# Fitting a nanobody to a charged patch on methylmalonyl-CoA epimerase

How do you grip a surface that is both charged and greasy? This site on methylmalonyl-CoA epimerase from Thermaceae sets an arginine-rich helix beside nonpolar side chains and glycine-containing loops. Arginines are flexible and well hydrated, so a binder that covers them has to compensate for the water it displaces.

The target sequence: MRLHHVGIAVEDLEEAKARYLLLGFSPLAEGEVAAQGVRVAMLRGEGETLLELLAPLGPDTPVGRFLERRGPGLHHLAFATGQIEEDLARLKAEGAKLIDEVPRPGFGGHRVAFLHPAFGLGVLWELVEA

The starting nanobody: QVQLVETGGGLVQTGGSLRLSCKASGRTFGIVDMGWFRQAPGKERDFVAKIRVHNGKTTYADSVKGRFTISRDNASNMVYLLMNNLKPEDTAVYYCAAEVDWPGPYGDYTYEIYWGQGTQVTVSS

In silico complex, binder last:
């Protein structure tokens, strides 16, 4: 699998964007995912791997709760797959606990599925069908 | 697994002070809170105090507010409980606790609480 993007929980999206622009990243896409109460900015650097900045729309949202409990920082790693159901089945057979038993639409319309972070040794893993 | 080791318990007179210490070791990634509970003979284990690791926010049981202070050494996974103006009703086994969270992407959390072996605090009249 290829590393598709790094998800980063941030308190202030515009401040975070400005910081990564200093490293030569540029905006690729931005929007809200109302069902998850989050505003997302995708940034592109020189390589294929993207940065996904996640800012909560309110404190009582998934990313808002993450920030309250853990502070800003790494939220998840996303891995690109062409065979999301087969890879989920294989990882489950290897002992992974699936958060998403069935892939669902993610930001940008790609099918995604999360694994419980215990299998990622404390890092939340996302599969992205790309 | 997280391992928790308490020290600092003992016998003290009413009005006295003690400082409890707890060291967390092992797989400490994911600890979000550290704190103290206590259990008097024949009673349930009761919350005393906790500290949120990433921001230092503290929470106290009403019975200890103004007398007990929880603190944490950011460099060392050590948490402390300074107990001032001790009373006979503070007599208990004090347990260090660490809460480890497994945050999900949708706000669902799996959590675990790890416990130390306990240290006896006895407050004499």
């Amino acid at each position: 699998m290829r590393l598709h993007h790094v998800g980063i929980a941030v308190e202030d999206l515009e401040e975070a964007k400005a910081r990564y622009l200093l490293l030569g990243f540029s905006p690729l896409a931005e929007g809200e995912v109302a069902a998850q109460g989050v505003r997302v900015a995708m940034l592109r650097g020189e390589g294929e791997t993207l940065l996904e900045l996640l800012a909560p729309l309110g404190p009582d949202t998934p990313v808002g709760r993450f920030l309250e409990r853990r502070g800003p920082g790494l939220h998840h790693l996303a891995f690109a797959t062409g065979q999301i159901e087969e890879d989920l089945a294989r990882l489950k057979a290897e002992g992974a606990k699936l958060i998403d038993e069935v892939p669902r639409p993610g930001f940008g319309g790609h099918r995604v599925a999360f694994l419980h972070p215990a299998f990622g040794l404390g890092v939340l893993w996302e599969l992205v069908e790309a | 697994q997280v391992q928790l080791v308490e020290t600092g318990g003992g016998l003290v007179q009413t009005g006295g002070s003690l400082r409890l210490s707890c060291k967390a070791s092992g797989r400490t990634f994911g600890i979000v809170d550290m704190g103290w509970f206590r259990q008097a003979p024949g009673k349930e284990r009761d919350f005393v105090a906790k500290i949120r690791v990433h921001n230092g926010k503290t929470t106290y049981a009403d019975s200890v507010k103004g007398r007990f202070t929880i603190s944490r050494d950011n460099a060392s996974n050590m948490v402390y409980l300074l107990m001032n103006n001790l009373k006979p009703e503070d007599t208990a086994v004090y347990y260090c606790a660490a809460e480890v969270d497994w945050p999900g992407p949708y706000g669902d959390y799996t959590y675990e609480i790890y416990w130390g072996q306990g240290t006896q605090v006895t407050v004499s009249s």

All structures and outcomes here are computed predictions, not laboratory measurements. Numbering runs sequentially along each chain, without an antibody scheme. Each step edits the running best within its binding loops, CDR1 to CDR3.

## 1. Positions 101 and 109

We begin in CDR3, with D to R at position 101 and Y to H at position 109. D101 forms a salt bridge with target R69 and hydrogen-bonds through its backbone to R70, while Y109 rests against R69. The predicted call: worse.

The variant has no reliable placement, so its contacts cannot be read. A positive charge facing R69 is a plausible problem, though either edit could be responsible. The starting design stays.

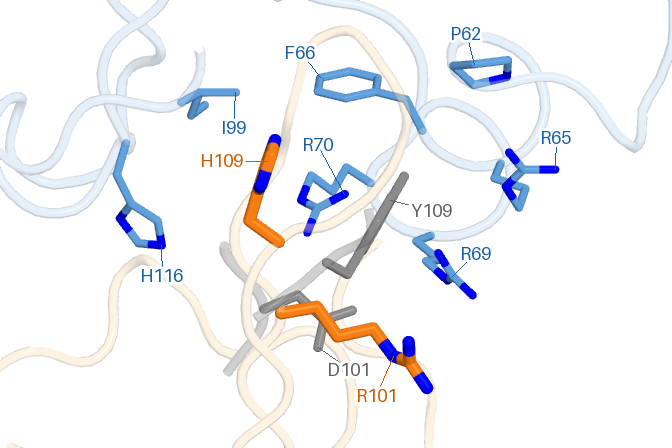
D to R at 101 and Y to H at 109 near target R65, R69 and R70, with old side chains gray, new ones orange and target residues blue. Only one of the repeated predictions is pictured each time, with dashes for its possible hydrogen bonds; the text goes by what most predictions agree on, which may be fewer bonds.

## 2. Positions 30 and 102

Next come G to N at position 30 and W to Y at position 102. G30, in CDR1, grazes target R70, and W102, in CDR3, covers H116, P117, A118 and G122. The predicted consequence is strengthened binding.

Y102 covers the same patch with a smaller ring, and N30 brushes target R70, L121 and G122. Binder Y109 gains a hydrogen bond to the R65 backbone, while V32 leaves R69. The loops may be settling differently, but neither edit can claim the credit alone. Both carry forward.

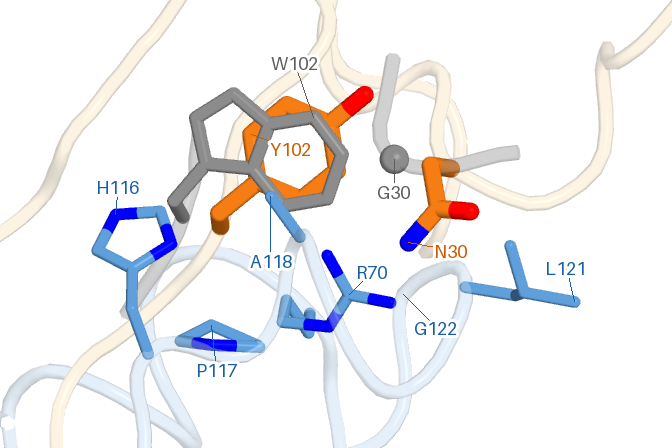
W to Y at 102 and G to N at 30, with target R70, H116, P117 and G122.

## 3. Position 103

The edit is P to F at position 103, where the CDR3 proline sits against target F66 and R70. The variant shows better predicted binding.

F103 keeps both neighbors and adds R69. Elsewhere, binder N30 bonds to the G122 backbone and V32 returns to R69, although Y109 loses its bonds to the target backbone. A broad ring probably suits both aromatic F66 and the hydrocarbon stems of the arginines. F103 joins the running best.

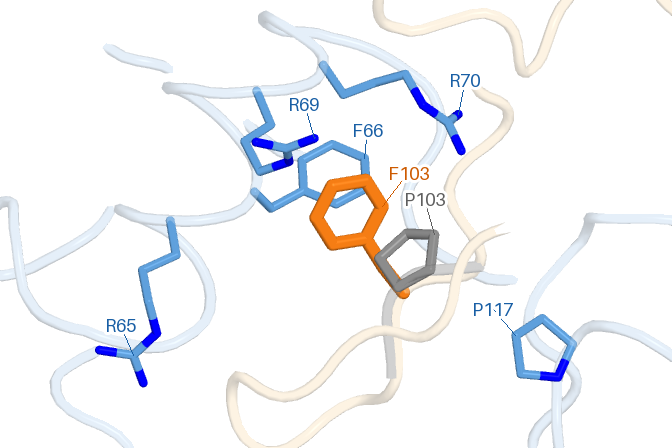
P to F at 103, with target F66, R69 and R70.

## 4. Positions 54 and 110

This step pairs H to E at position 54 with T to H at position 110. H54, in CDR2, lies along target residues E68 to G71 and hydrogen-bonds to the backbone of L67 and E68. T110, in CDR3, bonds to target H116. Carrying these edits, the binder is predicted to interact far more weakly than the running best.

No trustworthy structure emerges, and both edits are dropped. Glutamate may be unwelcome near target E68 and the carbonyls at the helix end, but its effect cannot be separated from that of H110.

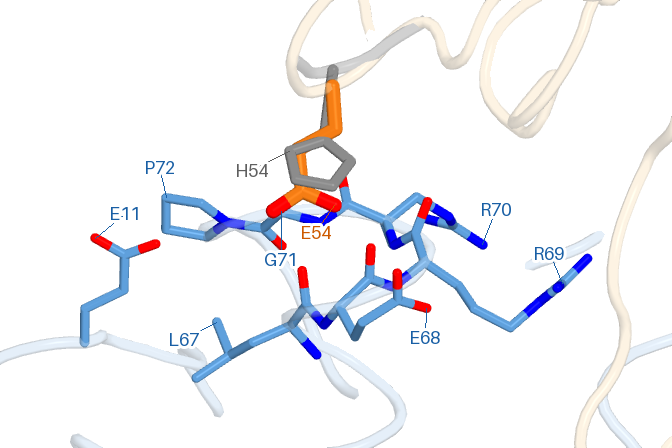
H to E at 54, overlaid on the earlier design's pose, with target L67 through P72.

## 5. Position 109

Here the edit is Y to E at position 109, replacing a ring that leans on target R69. As far as predicted binding goes, it is neutral.

E109 forms a salt bridge with target R65. Binder P105 and Y106 pick up Q36 and F114, respectively, while H54 loses its bond to L67. The gains and losses seem to cancel, and Y109 stays.

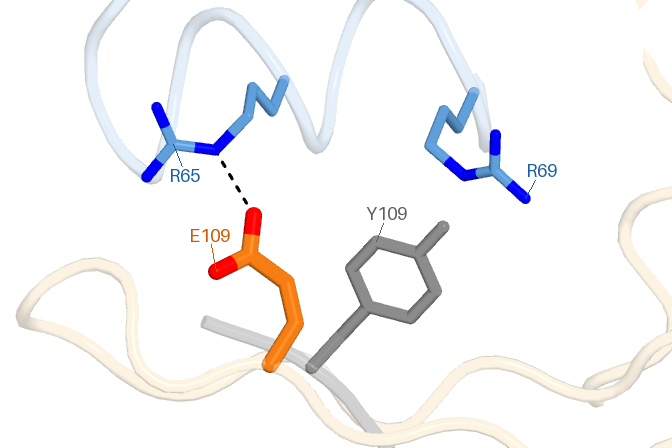
Y to E at 109, with target R65 and R69.

## 6. Position 103

F to N at position 103 replaces the ring lying against target F66, R69 and R70. The computed call: worse.

N103 still touches F66 and finds a hydrogen bond to the target's H75 backbone, but it leaves both arginines. Binder H54 also loses contacts with L67 and E68. The new polar bond apparently cannot replace a broad nonpolar surface, so F103 remains.

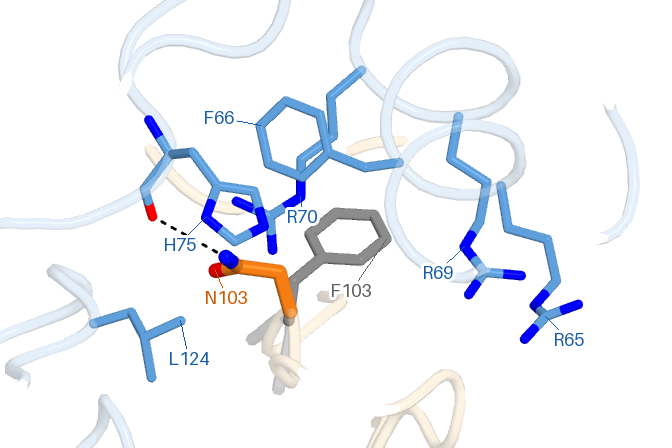
F to N at 103, with target F66, R69, R70 and H75.

## 7. Positions 52 and 101

The edits are R to K at position 52 and D to E at position 101. R52, in CDR2, engages both the charge and the backbone of target E68 and lies against R69. D101 pairs with R69 and bonds through its backbone to R70. The expected consequence is greatly weakened binding.

Both salt bridges survive, yet K52 loses R69 and E101 loses the bond to R70. Binder V32 and H54 shed contacts too. Shape and reach seem to matter beyond charge at one or both positions. Neither edit is kept.

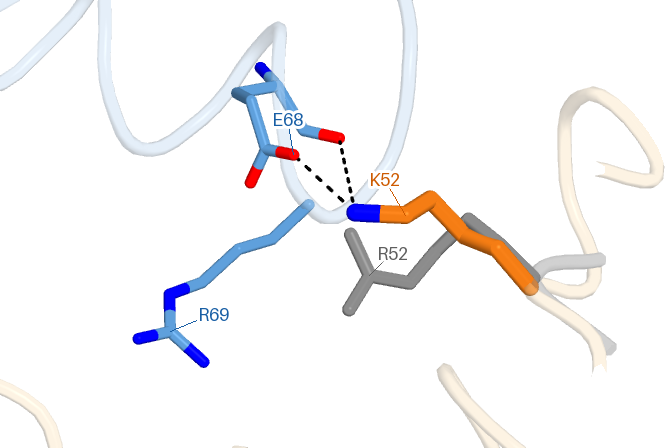
R to K at 52, with target E68 and R69.

## 8. Positions 30 and 102

Now we have N to H at position 30 and Y to N at position 102. N30 hydrogen-bonds to the target's G122 backbone, and Y102 covers P117, A118 and G122. The variant shows poorer modelled binding.

H30 touches G122 and bonds to R70, but N102 retains only P117, and binder T110 loses its bond to H116. The missing ring is a likely cause, although H30 may contribute. The running best stands.

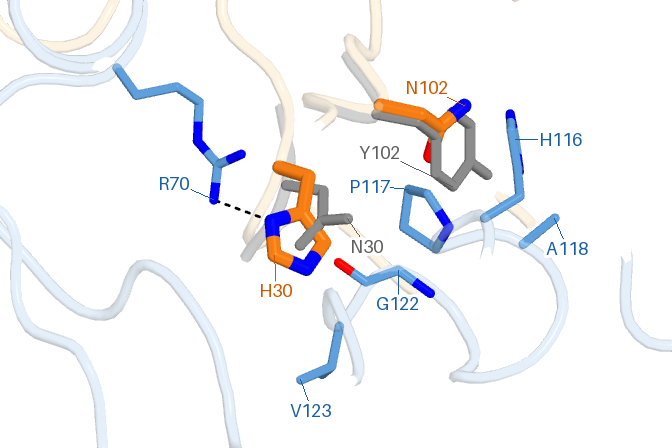
Y to N at 102 and N to H at 30, with target R70, P117, A118 and G122.

## 9. Position 102

Y to D at position 102 changes only the residue covering target P117, A118 and G122. With this edit, the binder's predicted interaction is weaker than that of the running best.

Like asparagine, aspartate reaches only P117. Binder N30 gains a bond to R70, but T110 and H54 lose contacts. This largely nonpolar patch probably prefers a ring to a short polar group. Y102 stays.

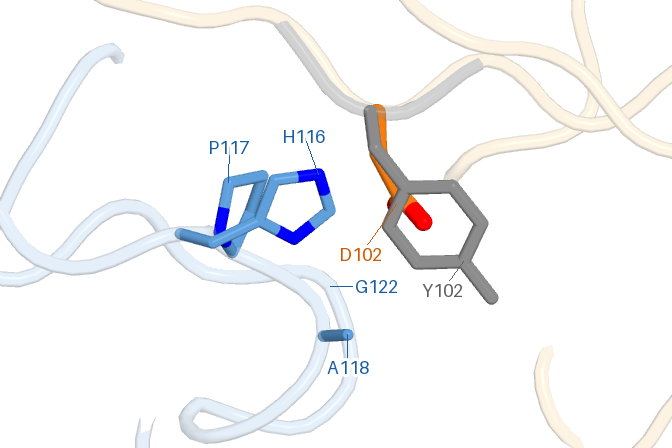
Y to D at 102, with target H116, P117, A118 and G122.

## 10. Positions 29 and 109

This step combines F to Y at position 29 with Y to D at position 109. F29, in CDR1, currently touches target V123, and Y109 touches R69. For predicted binding, the pair is beneficial.

Y29 lies against target R70 and hydrogen-bonds to it, while D109 forms a salt bridge with R65. Binder P105 gains Q36, and Y106 gains A35 and F114. Glutamate at 109 made a similar bridge without benefit, which hints at a role for Y29, but aspartate is shorter and may behave differently. Both edits carry forward.

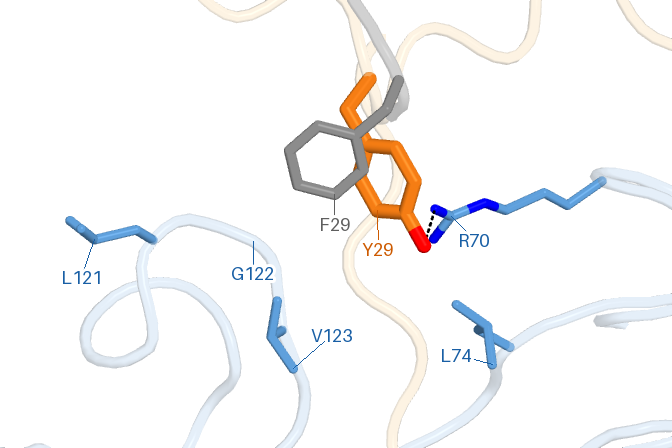
F to Y at 29, with target R70, G122 and V123.

## 11. Positions 54 and 104

The edits are H to W at position 54 and G to S at position 104. H54 bonds to the target's E68 backbone and touches R69, R70 and G71. G104, in CDR3, only skims P62 and I99. The predicted call: better.

W54 preserves the backbone bond and spreads across R70, G71 and P72. S104 remains peripheral, while binder Y102 loses G122 and P105 loses I99. Tryptophan's hydrogen-bond donor and wide face plausibly suit the turn after the helix, though serine could also help by restricting CDR3. Both are kept.

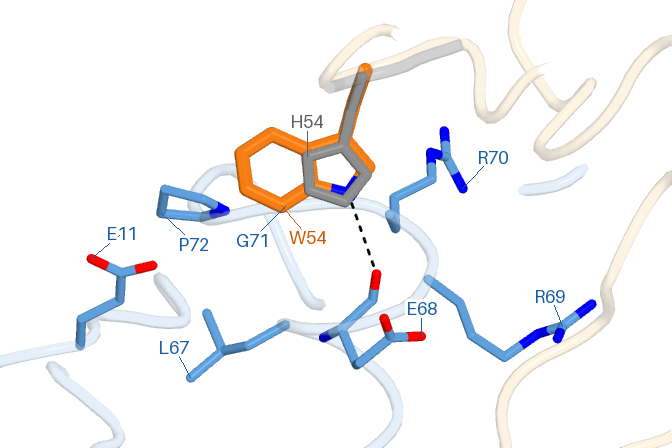
H to W at 54, with target E68, R70, G71 and P72.

## 12. Position 110

T to Y at position 110 replaces a hydrogen-bond partner of target H116. The computed consequence is weakened binding.

Y110 touches H116 without bonding to it, and binder Y102 loses its own contact with that histidine. The larger side chain may be crowding this corner. T110 stays.

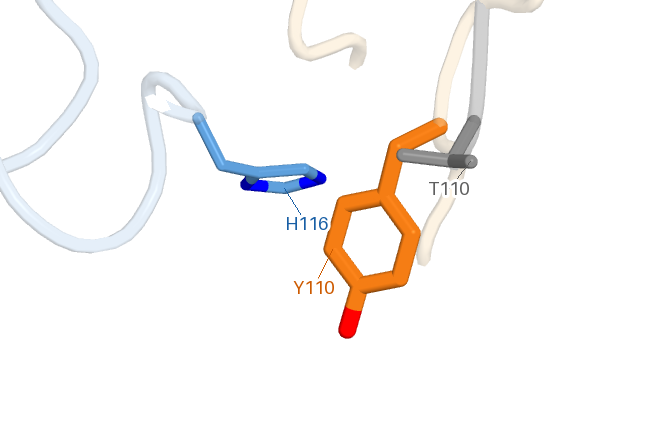
T to Y at 110, with target H116.

## 13. Positions 107 and 111

CDR3 receives G to Y at position 107 and Y to S at position 111. G107 grazes target P62 and R65, and Y111 has no lasting contact. The variant shows essentially unchanged predicted binding.

Y107 reaches target G37, T61 and P62, S111 brushes R65 and R69, and binder D101 and F103 engage R65. Meanwhile, binder D33 loses its salt bridge to R69, Y102 leaves A118, and T110 loses its bond to H116. Contact seems to be redistributed with no net gain, and neither edit is kept.

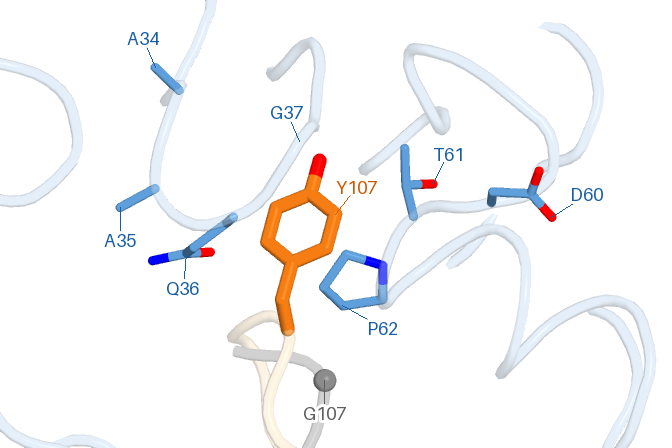
G to Y at 107, with target G37, T61 and P62.

## 14. Positions 54 and 110

Here W to Y at position 54 accompanies T to Y at position 110. W54 bonds to the target's E68 backbone and covers R70 to P72, while T110 bonds to H116. Carrying both edits, the binder is expected to interact far more weakly than the running best.

Y54 bonds to L67 instead and covers R69 to G71, leaving P72. Y110 again touches H116 without a bond. The setback exceeds that of Y110 alone, suggesting that tyrosine fits position 54 less well than tryptophan. Both edits are discarded.

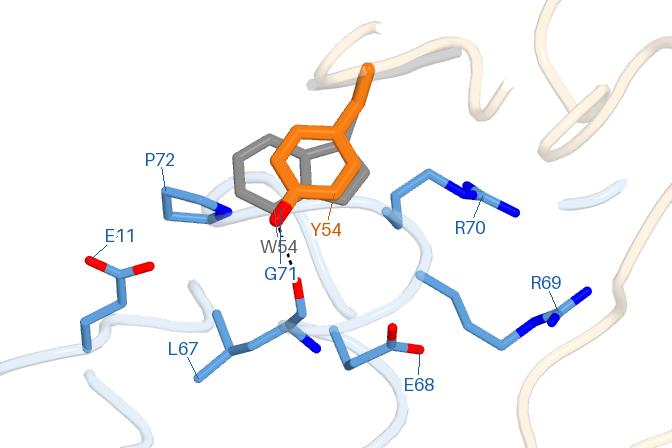
W to Y at 54, with target L67, E68, G71 and P72.

## 15. Positions 54 and 111

W to Y at position 54 now comes with Y to S at position 111. W54 holds the target's E68 backbone and the adjoining turn, whereas Y111 has no regular partner. As far as modelled binding goes, the pair is detrimental.

Y54 touches R69 to G71 without a backbone bond, and S111 skims R69. Binder Y102 loses A118, and T110 loses its bond to H116. Those two losses also occurred in the neutral pair containing S111, so Y54 is the likelier cause. The running best is unchanged.

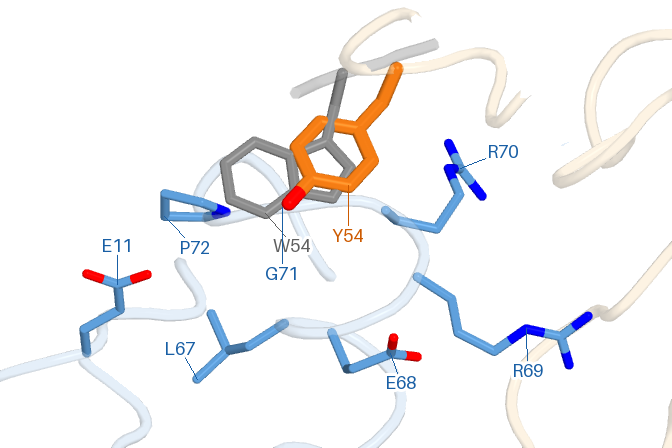
W to Y at 54, with target E68 through P72.

## 16. Positions 27 and 101

The edits are R to F at position 27 and D to N at position 101. R27, in CDR1, lightly contacts target L121, and D101 forms a salt bridge with R69. The predicted call: no real difference.

F27 settles against L121 and G122. N101 only grazes R69, and binder D33 also loses its bridge to that arginine. New nonpolar contact may offset the lost charge pairing, or both effects may be small. Neither edit carries forward.

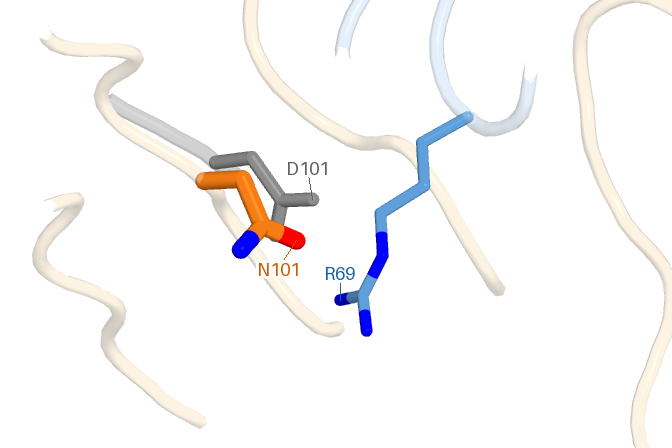
D to N at 101, with target R69.

## 17. Positions 54 and 101

This step makes W to I at position 54 and D to E at position 101. W54 bonds to the target's E68 backbone and spans R70 to P72, while D101 pairs with R69. The predicted consequence is weakened binding.

I54 touches only R69 and R70, and its side chain cannot donate a hydrogen bond. E101 keeps the salt bridge, but binder D33 loses its own, and R52 loses its E68 backbone bond and its packing against R69. Either the missing ring or the longer acid could disturb this network. Both edits are dropped.

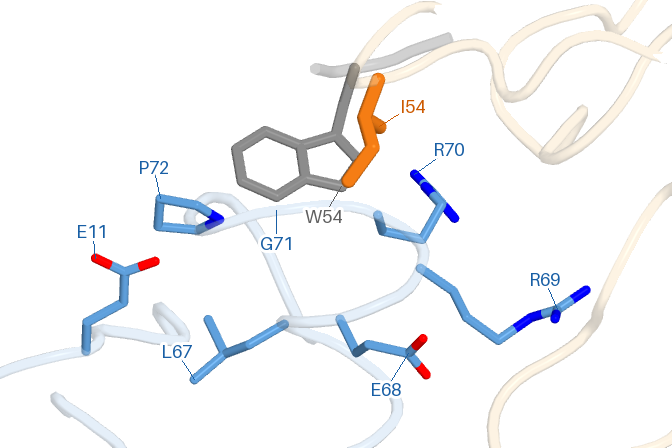
W to I at 54, with target E68, R69, R70 and P72.

## What this target wants

The overall best is the design from step 11, with a confidently modelled interface and far better predicted binding than the start. It carries Y29, N30, W54, Y102, F103, S104 and D109 as its changes.

Its sequence: QVQLVETGGGLVQTGGSLRLSCKASGRTYNIVDMGWFRQAPGKERDFVAKIRVWNGKTTYADSVKGRFTISRDNASNMVYLLMNNLKPEDTAVYYCAAEVDYFSPYGDDTYEIYWGQGTQVTVSS

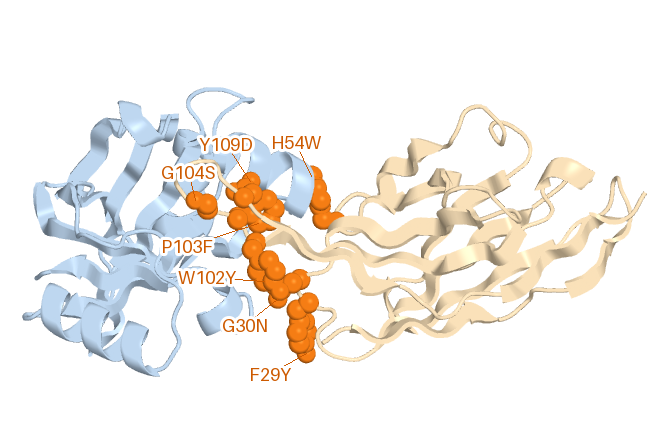
The final complex, with the target pale blue, the binder pale orange and side chains that differ from the start as orange spheres.

The predictions favor charge pairing at the target's helix, surrounded by aromatic rings. Binder D33, E99 and D101 pair with target R69, and R52 holds E68. The clearest ring preferences are F103 against target F66 and the arginines, and Y102 over H116 to A118. Position 54 appears to want tryptophan, which donates a bond to the helix end and reaches P72.

Around this core, binder Y29 bonds through its backbone to R70, N30 meets G122, and the small, polar T110 bonds to H116. P105 and Y106 cover the patch around target F114, with Y106 also bonding to D100 and R104, though neither position is tested by an edit. An acid at 109 can reach R65 but has no demonstrated benefit alone.

The predictions argue against short polar residues at 102 or 103 and a bulky ring at 110. On the less certain evidence of paired edits, they also discourage glutamate, tyrosine or isoleucine at 54, lysine at 52, and arginine or glutamate at 101. They favor side chains that match this surface in shape and reach as well as in charge.